Shaping an antibody Fv against a Lactococcus plasmid stabilization protein

The target is a plasmid stabilization protein from Lactococcus, or possibly one domain of it. Its site combines a face of helices with neighboring strands and loops, and offers both nonpolar and charged side chains. All structures here are models, so read every effect on binding as a prediction rather than a measurement.

Target sequence: MRGTDLEYRIEYDPSVLDKISDIRDYISNVLLNPTTADKRVKNIFDDIEKIKYMPEGYPSADEKIGKRLSQKFDTRFTLIVSKKYMVFFFIDNQRIVVSHLLPTSTNYFDLFI

Starting Fv: VH: EVQLLESGGDLIQPGGSLRLSCAASGVSLMFYHLSWVRQAPGKGLEWVSIITITGKTRYADSVKGRFTISRDNSKNTLYLQMHSLRAEDTAVYYCAREGRYFTLDVWGKGTTVTVSS VL: DIVMTQSPSFLSASVGDRVTITCRASQGISNYLAWYQQKPGKAPKLLIQAASTLQSGVPSRFSGSGSGTEFTLTISSLQPEDFATYYCQQNYGNPQTFGQGTKVEIK

The two are predicted to dock like this:
């Protein structure tokens, strides 16, 4: 068995990609700073990539919130980009699915039922 | 509405070089993992290379050291630079976007590379 | 590399027939199995992801099943437009290998 063949791989929910695109568009087109926009997107993806190195070591979002966020999967979370965003994800075998990306100041109870 | 269009395929002699391009419309390629897949005449599909959202690359053993995948997000274009071409590299080359479960959910029309003396 | 073996390599059937194609993986791949359809002169088209989930716009006569090492694509009532070559692909490990293909011919 080769180590690289069992490497975790990250899938992004379309809603997360939409949010990253919105972040990019705001910085580039409203704040008129396309270089910063590109750097922010890169930093978001680079920090999310780090989840692969111990995905089961991240804290439970379900426990933090006190309810399940997914019917099938245990949801975990981490903070990225100097704690600007909270990322929610779950693990399905070798697939890590990033399900939400939210500003850290977001009221999380309104987002989950 | 998402479309991928390959170009740059040609007839070339062994040892030659080509660069394939894959232009995208209706989607920003910066948000996706992207692959090249080839198909020799009358044969099956063979995965060639992938570039991830973060720029990590992987290659099939048959092309490692000879092919380089890259992308230019500002031009919304994926590339495959091919060197030291061999007869067995003769194929239709497709670019494809990776979707859910790492499947290839959008494919281009293909571009034909023929390596012949 | 994970080897994907399709069976049969060729299949001849009539319109209305139930068609079954199998795909076997050389090791367990969970449900990380895709099915593609390719018509002559065209690019492949994704039909099924995650062994059993139909891609949007794919007719309901197509279905997929299986997990682990053995997978099946079924066409419940073959139509003239289903003349094509079908490929499975494992998405479990690198490289993401394809089966050799199954050509379906209409009698």
């Amino acid at each position: 068995m080769r180590g690289t063949d069992l490497e975790y791989r990250i899938e992004y929910d379309p809603s997360v990609l939409d949010k990253i695109s919105d972040i990019r568009d705001y910085i580039s087109n409203v704040l008129l700073n396309p270089t910063t926009a590109d750097k922010r997107v890169k930093n978001i993806f680079d920090d999310i990539e780090k989840i692969k190195y111990m995905p089961e070591g991240y804290p439970s979002a379900d426990e933090k919130i006190g309810k399940r966020l997914s019917q099938k999967f245990d949801t975990r979370f981490t903070l990225i980009v100097s704690k600007k965003y909270m990322v929610f994800f779950f693990i399905d075998n070798q697939r890590i699915v990033v399900s939400h990306l939210l500003p850290t100041s977001t009221n999380y109870f309104d987002l989950f039922i | 509405e998402v479309q991928l269009l390959e170009s740059g395929g040609d007839l070339i002699q062994p040892g030659g070089s080509l660069r394939l391009s894959c232009a995208a419309s209706g989607v920003s390629l910066m948000f996706y993992h992207l692959s090249w897949v080839r198909q020799a005449p009358g044969k099956g599909l063979e995965w060639v290379s992938i570039i991830t959202i973060t720029g990590k690359t992987r290659y099939a053993d048959s092309v490692k050291g000879r092919f380089t995948i890259s992308r230019d997000n500002s031009k919304n274009t994926l590339y495959l630079q091919m060197h030291s071409l061999r007869a067995e590299d003769t194929a239709v080359y497709y670019c494809a976007r990776e979707g859910r479960y790492f499947t290839l959910d959008v494919w281009g029309k293909g571009t034909t590379v023929t390596v012949s003396s | 590399d994970i080897v994907m073996t399709q069976s049969p390599s060729f299949l001849s059937a009539s319109v209305g027939d139930r068609v079954t194609i199998t795909c076997r993986a050389s090791q367990g791949i969970s449900n990380y199995l895709a099915w593609y359809q390719q018509k002559p002169g065209k690019a492949p088209k994704l039909l099924i992801q995650a062994a059993s989930t139909l891609q949007s716009g794919v007719p309901s006569r197509f279905s997929g099943s299986g997990s682990g090492t053995e997978f099946t694509l079924t066409i419940s009532s073959l139509q003239p437009e289903d003349f094509a070559t079908y490929y499975c692909q494992q998405n479990y490990g690198n490289p993401q290998t394809f089966g050799q293909g199954t050509k379906v011919e209409i009698k």

Residues are numbered sequentially along each chain, not by an antibody convention. Binder residues carry the label VH or VL, and unlabeled residues belong to the target. Each design is made from, and compared with, the best one so far, called the parent.

At the start, VH CDR-H1 and CDR-H2 lie against the helices, around Ile20, Ser21 and Phe45. CDR-H3 and the VL loops meet the strand residues Arg9, Glu11 and Arg95.

As a result of VH Thr54Lys + Tyr101Thr, much predicted affinity is lost. In the parent, VH Thr54 in CDR-H2 rests on Phe45 and Glu49. VH Tyr101 in CDR-H3 lies against Arg95, hydrogen bonds to it, and makes a backbone hydrogen bond to Glu11. The variant has no reliable modeled pose, and neither swap can be blamed alone.

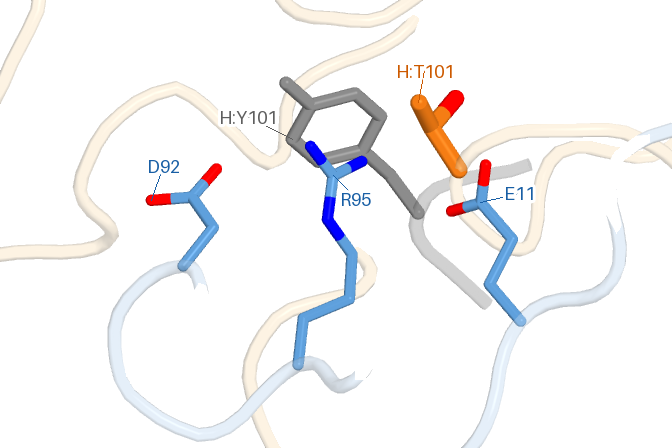
VH Tyr101Thr near Glu11, Asp92 and Arg95, with the old side chain gray, the new one orange and target residues blue. Here and below, any dashes link polar atoms that lie close in one sampled model; the text follows the consensus of the predictions, so the two can differ.

VH Phe31Tyr likely makes the Fv a tighter binder than the parent, by prediction. Both rings at this CDR-H1 position sit against Ile20, Ser21 and Phe45, so the hydroxyl is added without sacrificing the packing. The one new contact is distant, a hydrogen bond from VL Asn94 to Glu7, and the local contacts do not explain the gain. This design becomes the parent.

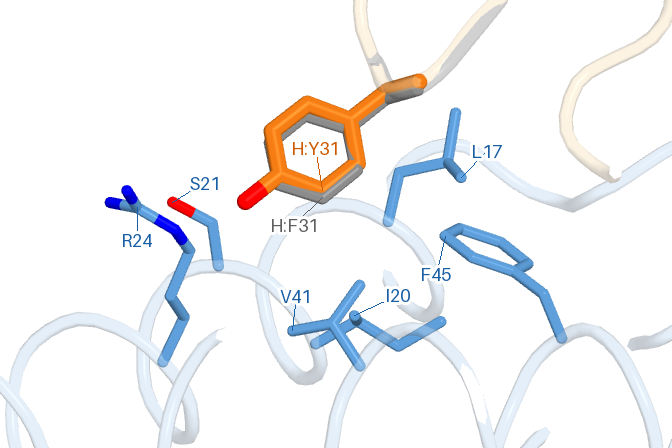
VH Phe31Tyr among Leu17, Ile20, Ser21, Arg24, Val41 and Phe45.

For VH Tyr101Arg, the prediction is a probable large impairment. The tyrosine ring lies on Arg95, whereas the arginine variant yields no trustworthy pose. An aromatic face is a good partner for a guanidinium group, and a second positive charge is plausibly a poor substitute.

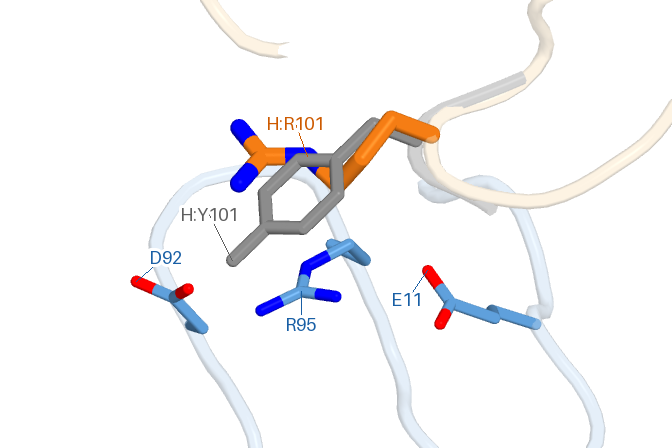
VH Tyr101Arg beside Glu11, Asp92 and Arg95.

With VL Gln96Tyr, computed affinity falls steeply. The glutamine, in CDR-L3, hydrogen bonds to Arg9, and with tyrosine the complex cannot be modeled with confidence. A bulky, rigid ring may be unable to place its polar group where the amide sits.

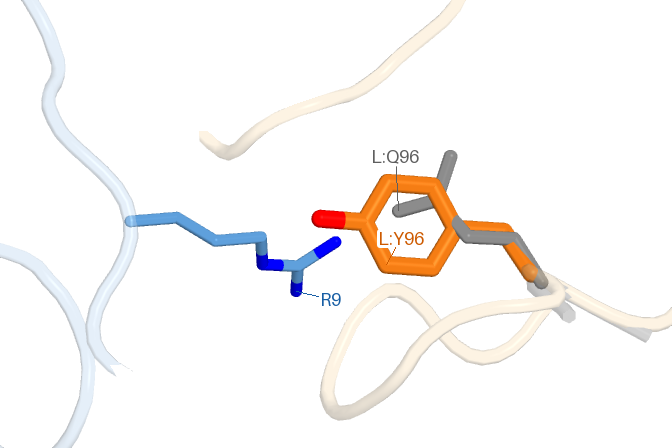
VL Gln96Tyr and Arg9, with the variant overlaid on the parent's pose.

VH Thr54His is expected to give a much looser binder. Threonine's small side chain fits against Phe45 and Glu49, while histidine leaves the pose uncertain. Together with the earlier design carrying lysine here, this suggests limited room, although only histidine is tested alone.

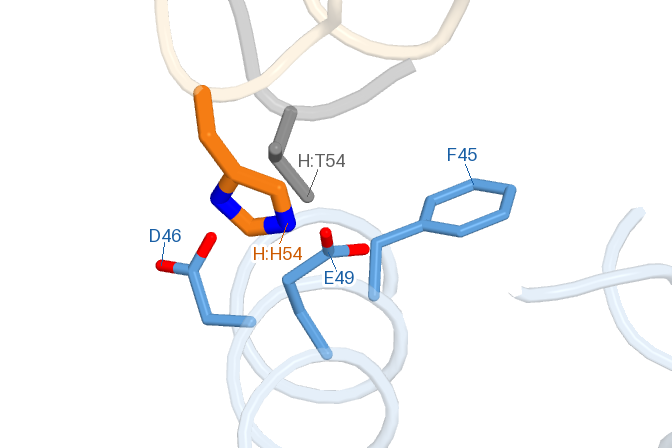
VH Thr54His beside Phe45, Asp46 and Glu49.

VH Phe102Ser is a probable impairment in the model. The phenylalanine, in CDR-H3, packs against both Arg9 and Arg95, whereas serine only grazes Arg9 and Glu11. Neighboring VH Tyr101 also loses its hydrogen bond to Arg95. The ring seems to supply a broad surface for the two arginines that a short side chain cannot.

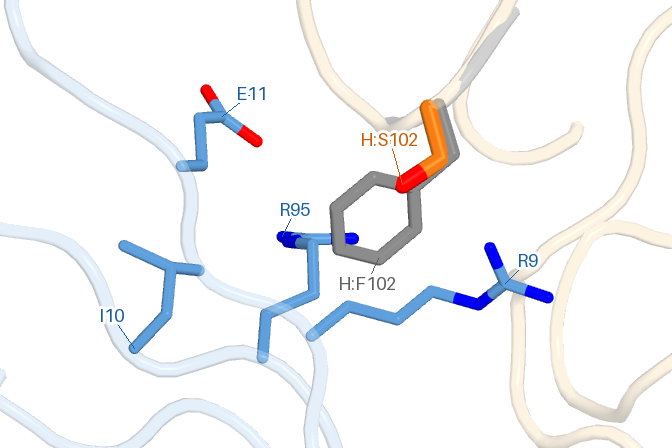
VH Phe102Ser with Arg9, Ile10, Glu11 and Arg95.

As a result of VH Tyr31Ser, predicted affinity drops sharply. Serine keeps a hydroxyl but removes the ring that covers Ile20, Ser21 and Phe45, and no dependable pose remains. A hydroxyl alone is apparently of little use on this largely nonpolar patch.

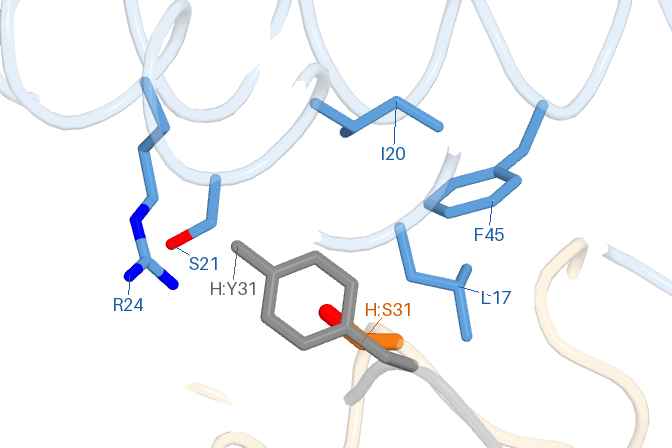
VH Tyr31Ser among Leu17, Ile20, Ser21, Arg24 and Phe45.

VH Tyr31Trp likely makes the Fv far looser than the parent, according to the prediction. The modeling settles on no clear pose in place of the tyrosine's fit against the helices. Since phenylalanine and tyrosine are accommodated while serine and tryptophan fare badly, the position appears sized for one six-membered ring.

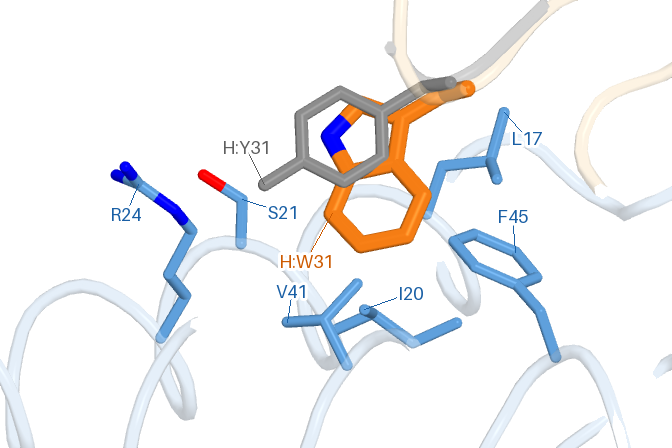
VH Tyr31Trp, overlaid on the parent's pose, among Leu17, Ile20, Ser21, Arg24, Val41 and Phe45.

The modeled effect of VH Phe102Glu is a probable impairment. Glutamate packs on Arg9 and Glu11, forms a salt bridge with Arg9 and makes a backbone hydrogen bond to Glu11. However, the ring's contact with Arg95 disappears, as do hydrogen bonds from VH Tyr101 to Arg95 and from VL Tyr32 to its backbone. VH Arg100 also stops packing on Glu11. As with serine, the hold on Arg95 loosens, and a new charge pair apparently does not repay that cost.

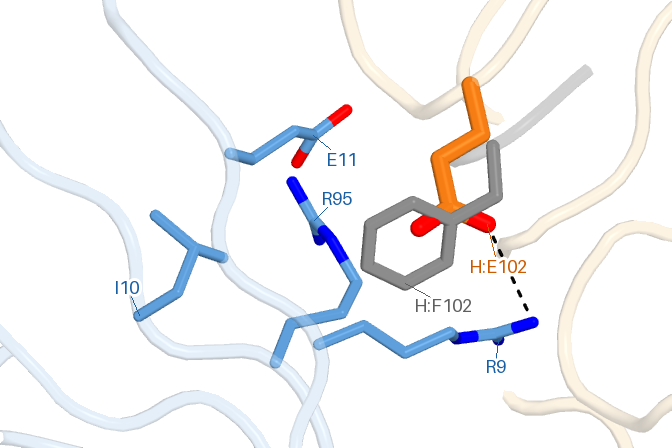
VH Phe102Glu with Arg9, Ile10, Glu11 and Arg95.

With VL Gly93Ala, predicted affinity is gained. This CDR-L3 position only brushes Arg9 before and after, and the changes lie elsewhere. VH His33 gains a hydrogen bond to the Ile10 backbone and VH Arg100 packs on Pro14, while VL Tyr32 and VL Asn94 lose hydrogen bonds to the Arg95 backbone and Glu7, respectively. Alanine restricts a backbone more than glycine does, so it may steady the loop and adjust how the Fv sits. The swap joins VH Phe31Tyr in the new parent.

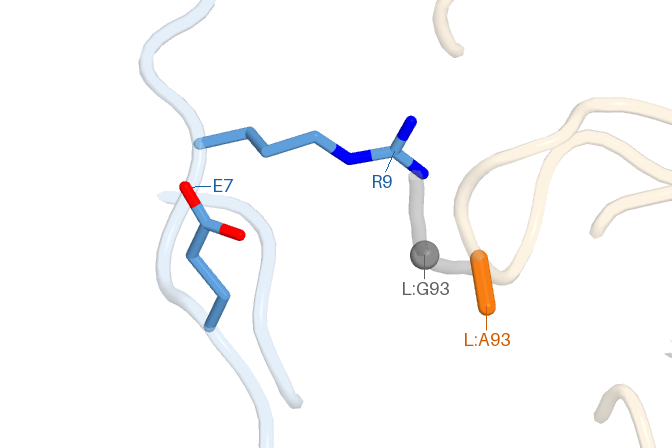
VL Gly93Ala near Glu7 and Arg9.

On this parent, VH Tyr101Arg is expected to give a looser binder. The arginine still lies against Arg95, but brings like charges together and lacks the tyrosine's hydrogen bonds to Arg95 and Glu11. VH Phe102 gains packing on Ile10 and Glu11, while VH His33 loses its bond to Ile10 and VL Tyr92 its backbone bond to Gln94. The pose supports repulsion as a reason for the earlier result with this swap.

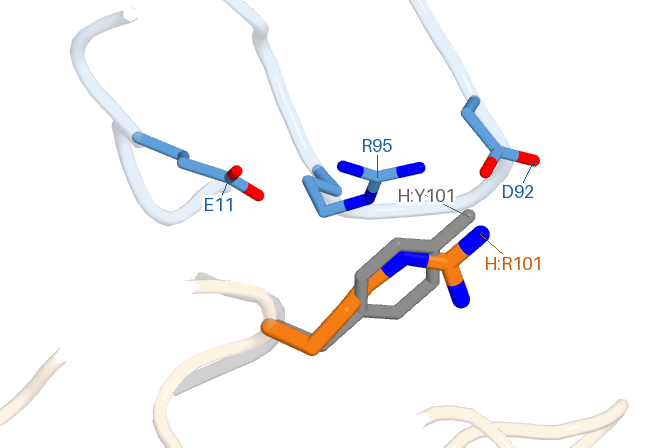
VH Tyr101Arg on the updated parent, beside Glu11, Asp92 and Arg95.

VL Tyr92Lys carries a probable impairment in the model. The CDR-L3 tyrosine packs on Leu6 and Gln94 and makes backbone hydrogen bonds to Arg9 and Gln94. Lysine retains only the bond to Arg9. VL Gln96 also releases Arg9, and VH Arg100 leaves Pro14. A flexible, charged chain presumably cannot replace the ring's flat packing surface.

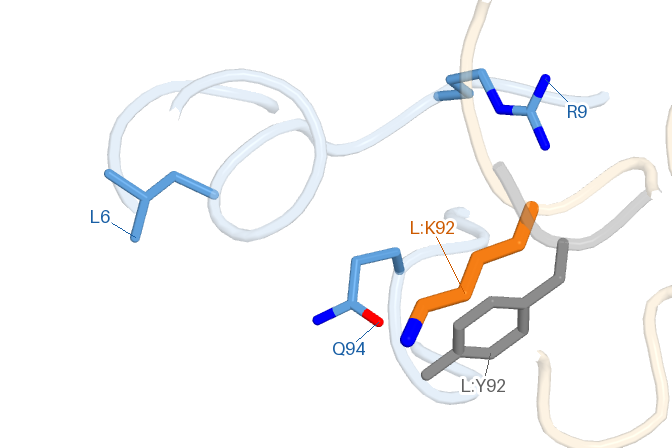
VL Tyr92Lys with Leu6, Arg9 and Gln94.

As a result of VH Ile53Met, a great deal of computed affinity is lost. Isoleucine at this CDR-H2 position nestles against Tyr12 and Phe45, but methionine gives no credible pose. Both are nonpolar, so the compact, branched shape probably matters.

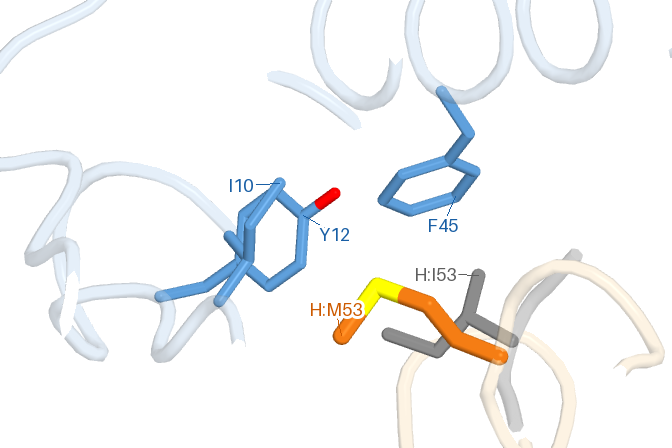
VH Ile53Met, overlaid on the parent's pose, with Ile10, Tyr12 and Phe45.

VH His33Met likely makes the Fv a much looser binder in the model. The CDR-H1 histidine hydrogen bonds to the backbone of Ile10, whereas methionine has no comparable polar group and hardly reaches that residue. A salt bridge from VH Lys56 to Glu49 and the bond from VL Gln96 to Arg9 also vanish. The histidine may help hold the Fv in register with the strand.

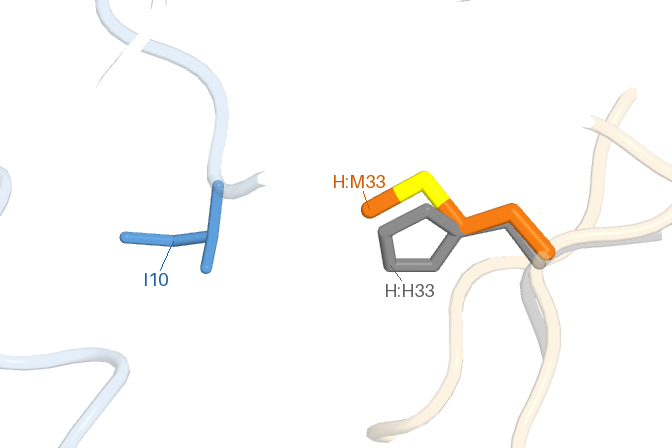
VH His33Met beside Ile10.

For VH Tyr101Gly, the prediction is a probable large impairment. The backbone hydrogen bond to Glu11 survives, but all contact from this position to Arg95 is gone. VH Phe102 gains packing on Ile10 and Glu11, yet VL Tyr92 loses both backbone bonds and VL Gln96 loses its bond to Arg9. The main chain alone seems insufficient, and glycine may also make the loop more mobile.

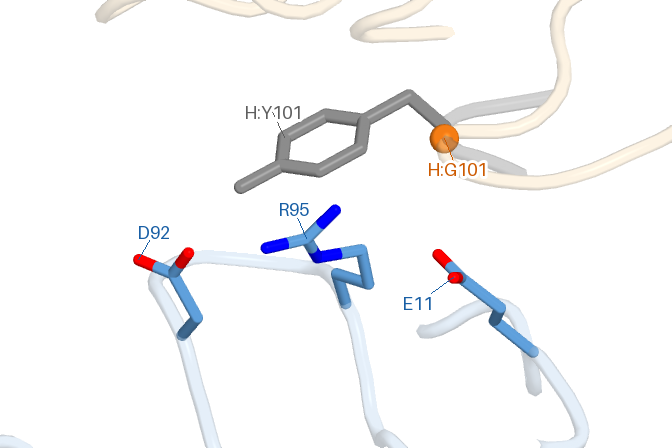
VH Tyr101Gly beside Glu11, Asp92 and Arg95.

With VH Ile53Val + Tyr101Arg, predicted affinity falls a long way. Valine shortens the side chain that meets Tyr12 and Phase-aligned helix residue Phe45, arginine replaces the ring on Arg95, and no reliable pose emerges. The arginine alone costs less on this parent, so valine probably adds to the damage, though it is not tested by itself.

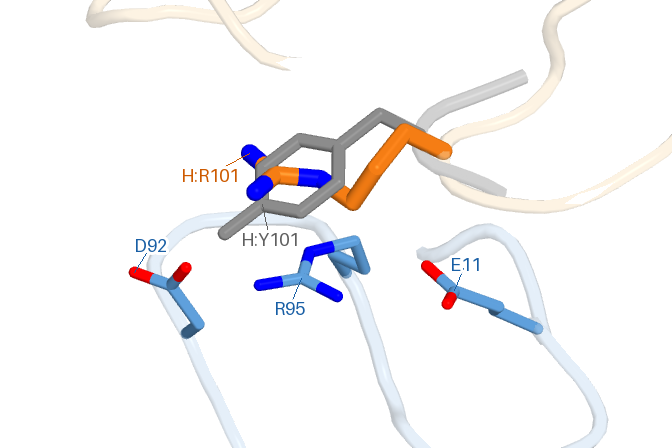
VH Tyr101Arg, from the design also carrying VH Ile53Val, near Glu11, Asp92 and Arg95.

VH Ser28Leu + Tyr101Trp is expected to give a tighter binder than the parent. In CDR-H1, leucine lightly touches Arg24, where serine has no consistent target contact. Tryptophan keeps the packing on Arg95 and the backbone bond to Glu11, but not the hydrogen bond to Arg95. VH Phe102 gains packing on Glu11, and VL Tyr92 loses its backbone bond to Arg9. An aromatic face on Arg95 thus seems more important than the hydroxyl, although the gain cannot be assigned to either swap. Both are carried forward.

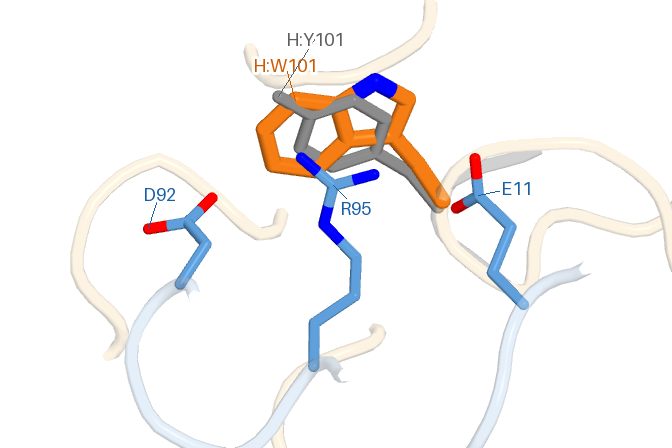
VH Tyr101Trp beside Glu11, Asp92 and Arg95.

The modeled effect of VH Glu98Gln is a probable large impairment. This CDR-H3 glutamate only skims Arg9, yet its neutral counterpart leaves no dependable pose. So slight a contact does not explain the result. The charge may attract Arg9 or help organize the loop.

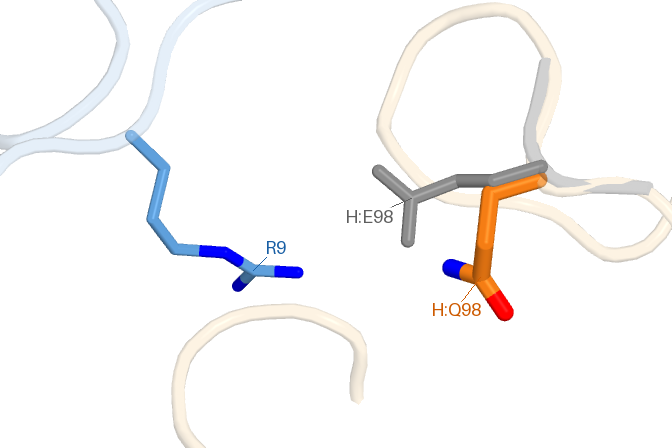
VH Glu98Gln and Arg9, with the variant overlaid on the parent's pose.

The best design overall carries VH Ser28Leu + Phe31Tyr + Tyr101Trp and VL Gly93Ala. It is predicted to bind far better than the starting Fv, and its interface is modeled with confidence.

Final Fv: VH: EVQLLESGGDLIQPGGSLRLSCAASGVLLMYYHLSWVRQAPGKGLEWVSIITITGKTRYADSVKGRFTISRDNSKNTLYLQMHSLRAEDTAVYYCAREGRWFTLDVWGKGTTVTVSS VL: DIVMTQSPSFLSASVGDRVTITCRASQGISNYLAWYQQKPGKAPKLLIQAASTLQSGVPSRFSGSGSGTEFTLTISSLQPEDFATYYCQQNYANPQTFGQGTKVEIK

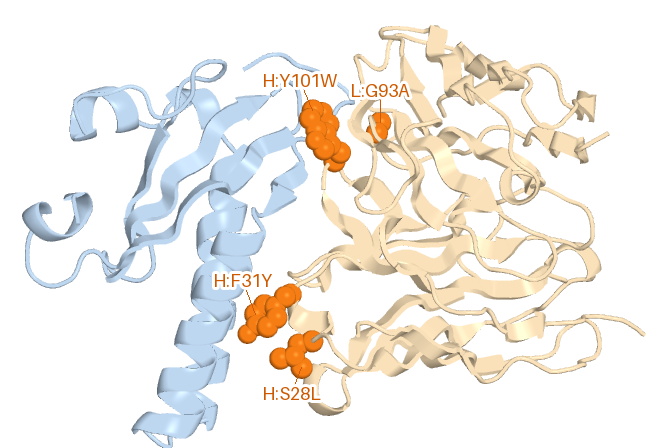
The whole final complex, with the target pale blue, the Fv pale orange and side chains that differ from the start as orange spheres.

On the helical face, the predictions favor a close fit around Phe45: a single aromatic ring, preferably tyrosine, at VH 31, isoleucine at VH 53 and a small residue such as threonine at VH 54. Along the strands, they favor aromatic surfaces against the arginines, with tyrosine or tryptophan at VH 101 and phenylalanine at VH 102. Tyrosine at VL 92 covers Leu6 and Gln94, and alanine is preferred to glycine next to it at VL 93.

The predictions also favor keeping the polar residues VH His33 at the Ile10 backbone, and VL Gln96 and VH Glu98 near Arg9. Salt bridges from VH Arg58 to Glu7 and from VH Arg100 to Glu11 and Asp13 appear in both the starting and final models, but no swap tests them. The changes to avoid are a positive charge facing Arg95, extra bulk in the snug positions, and trading a well-packed ring for a small or charged side chain, even one that gains a salt bridge.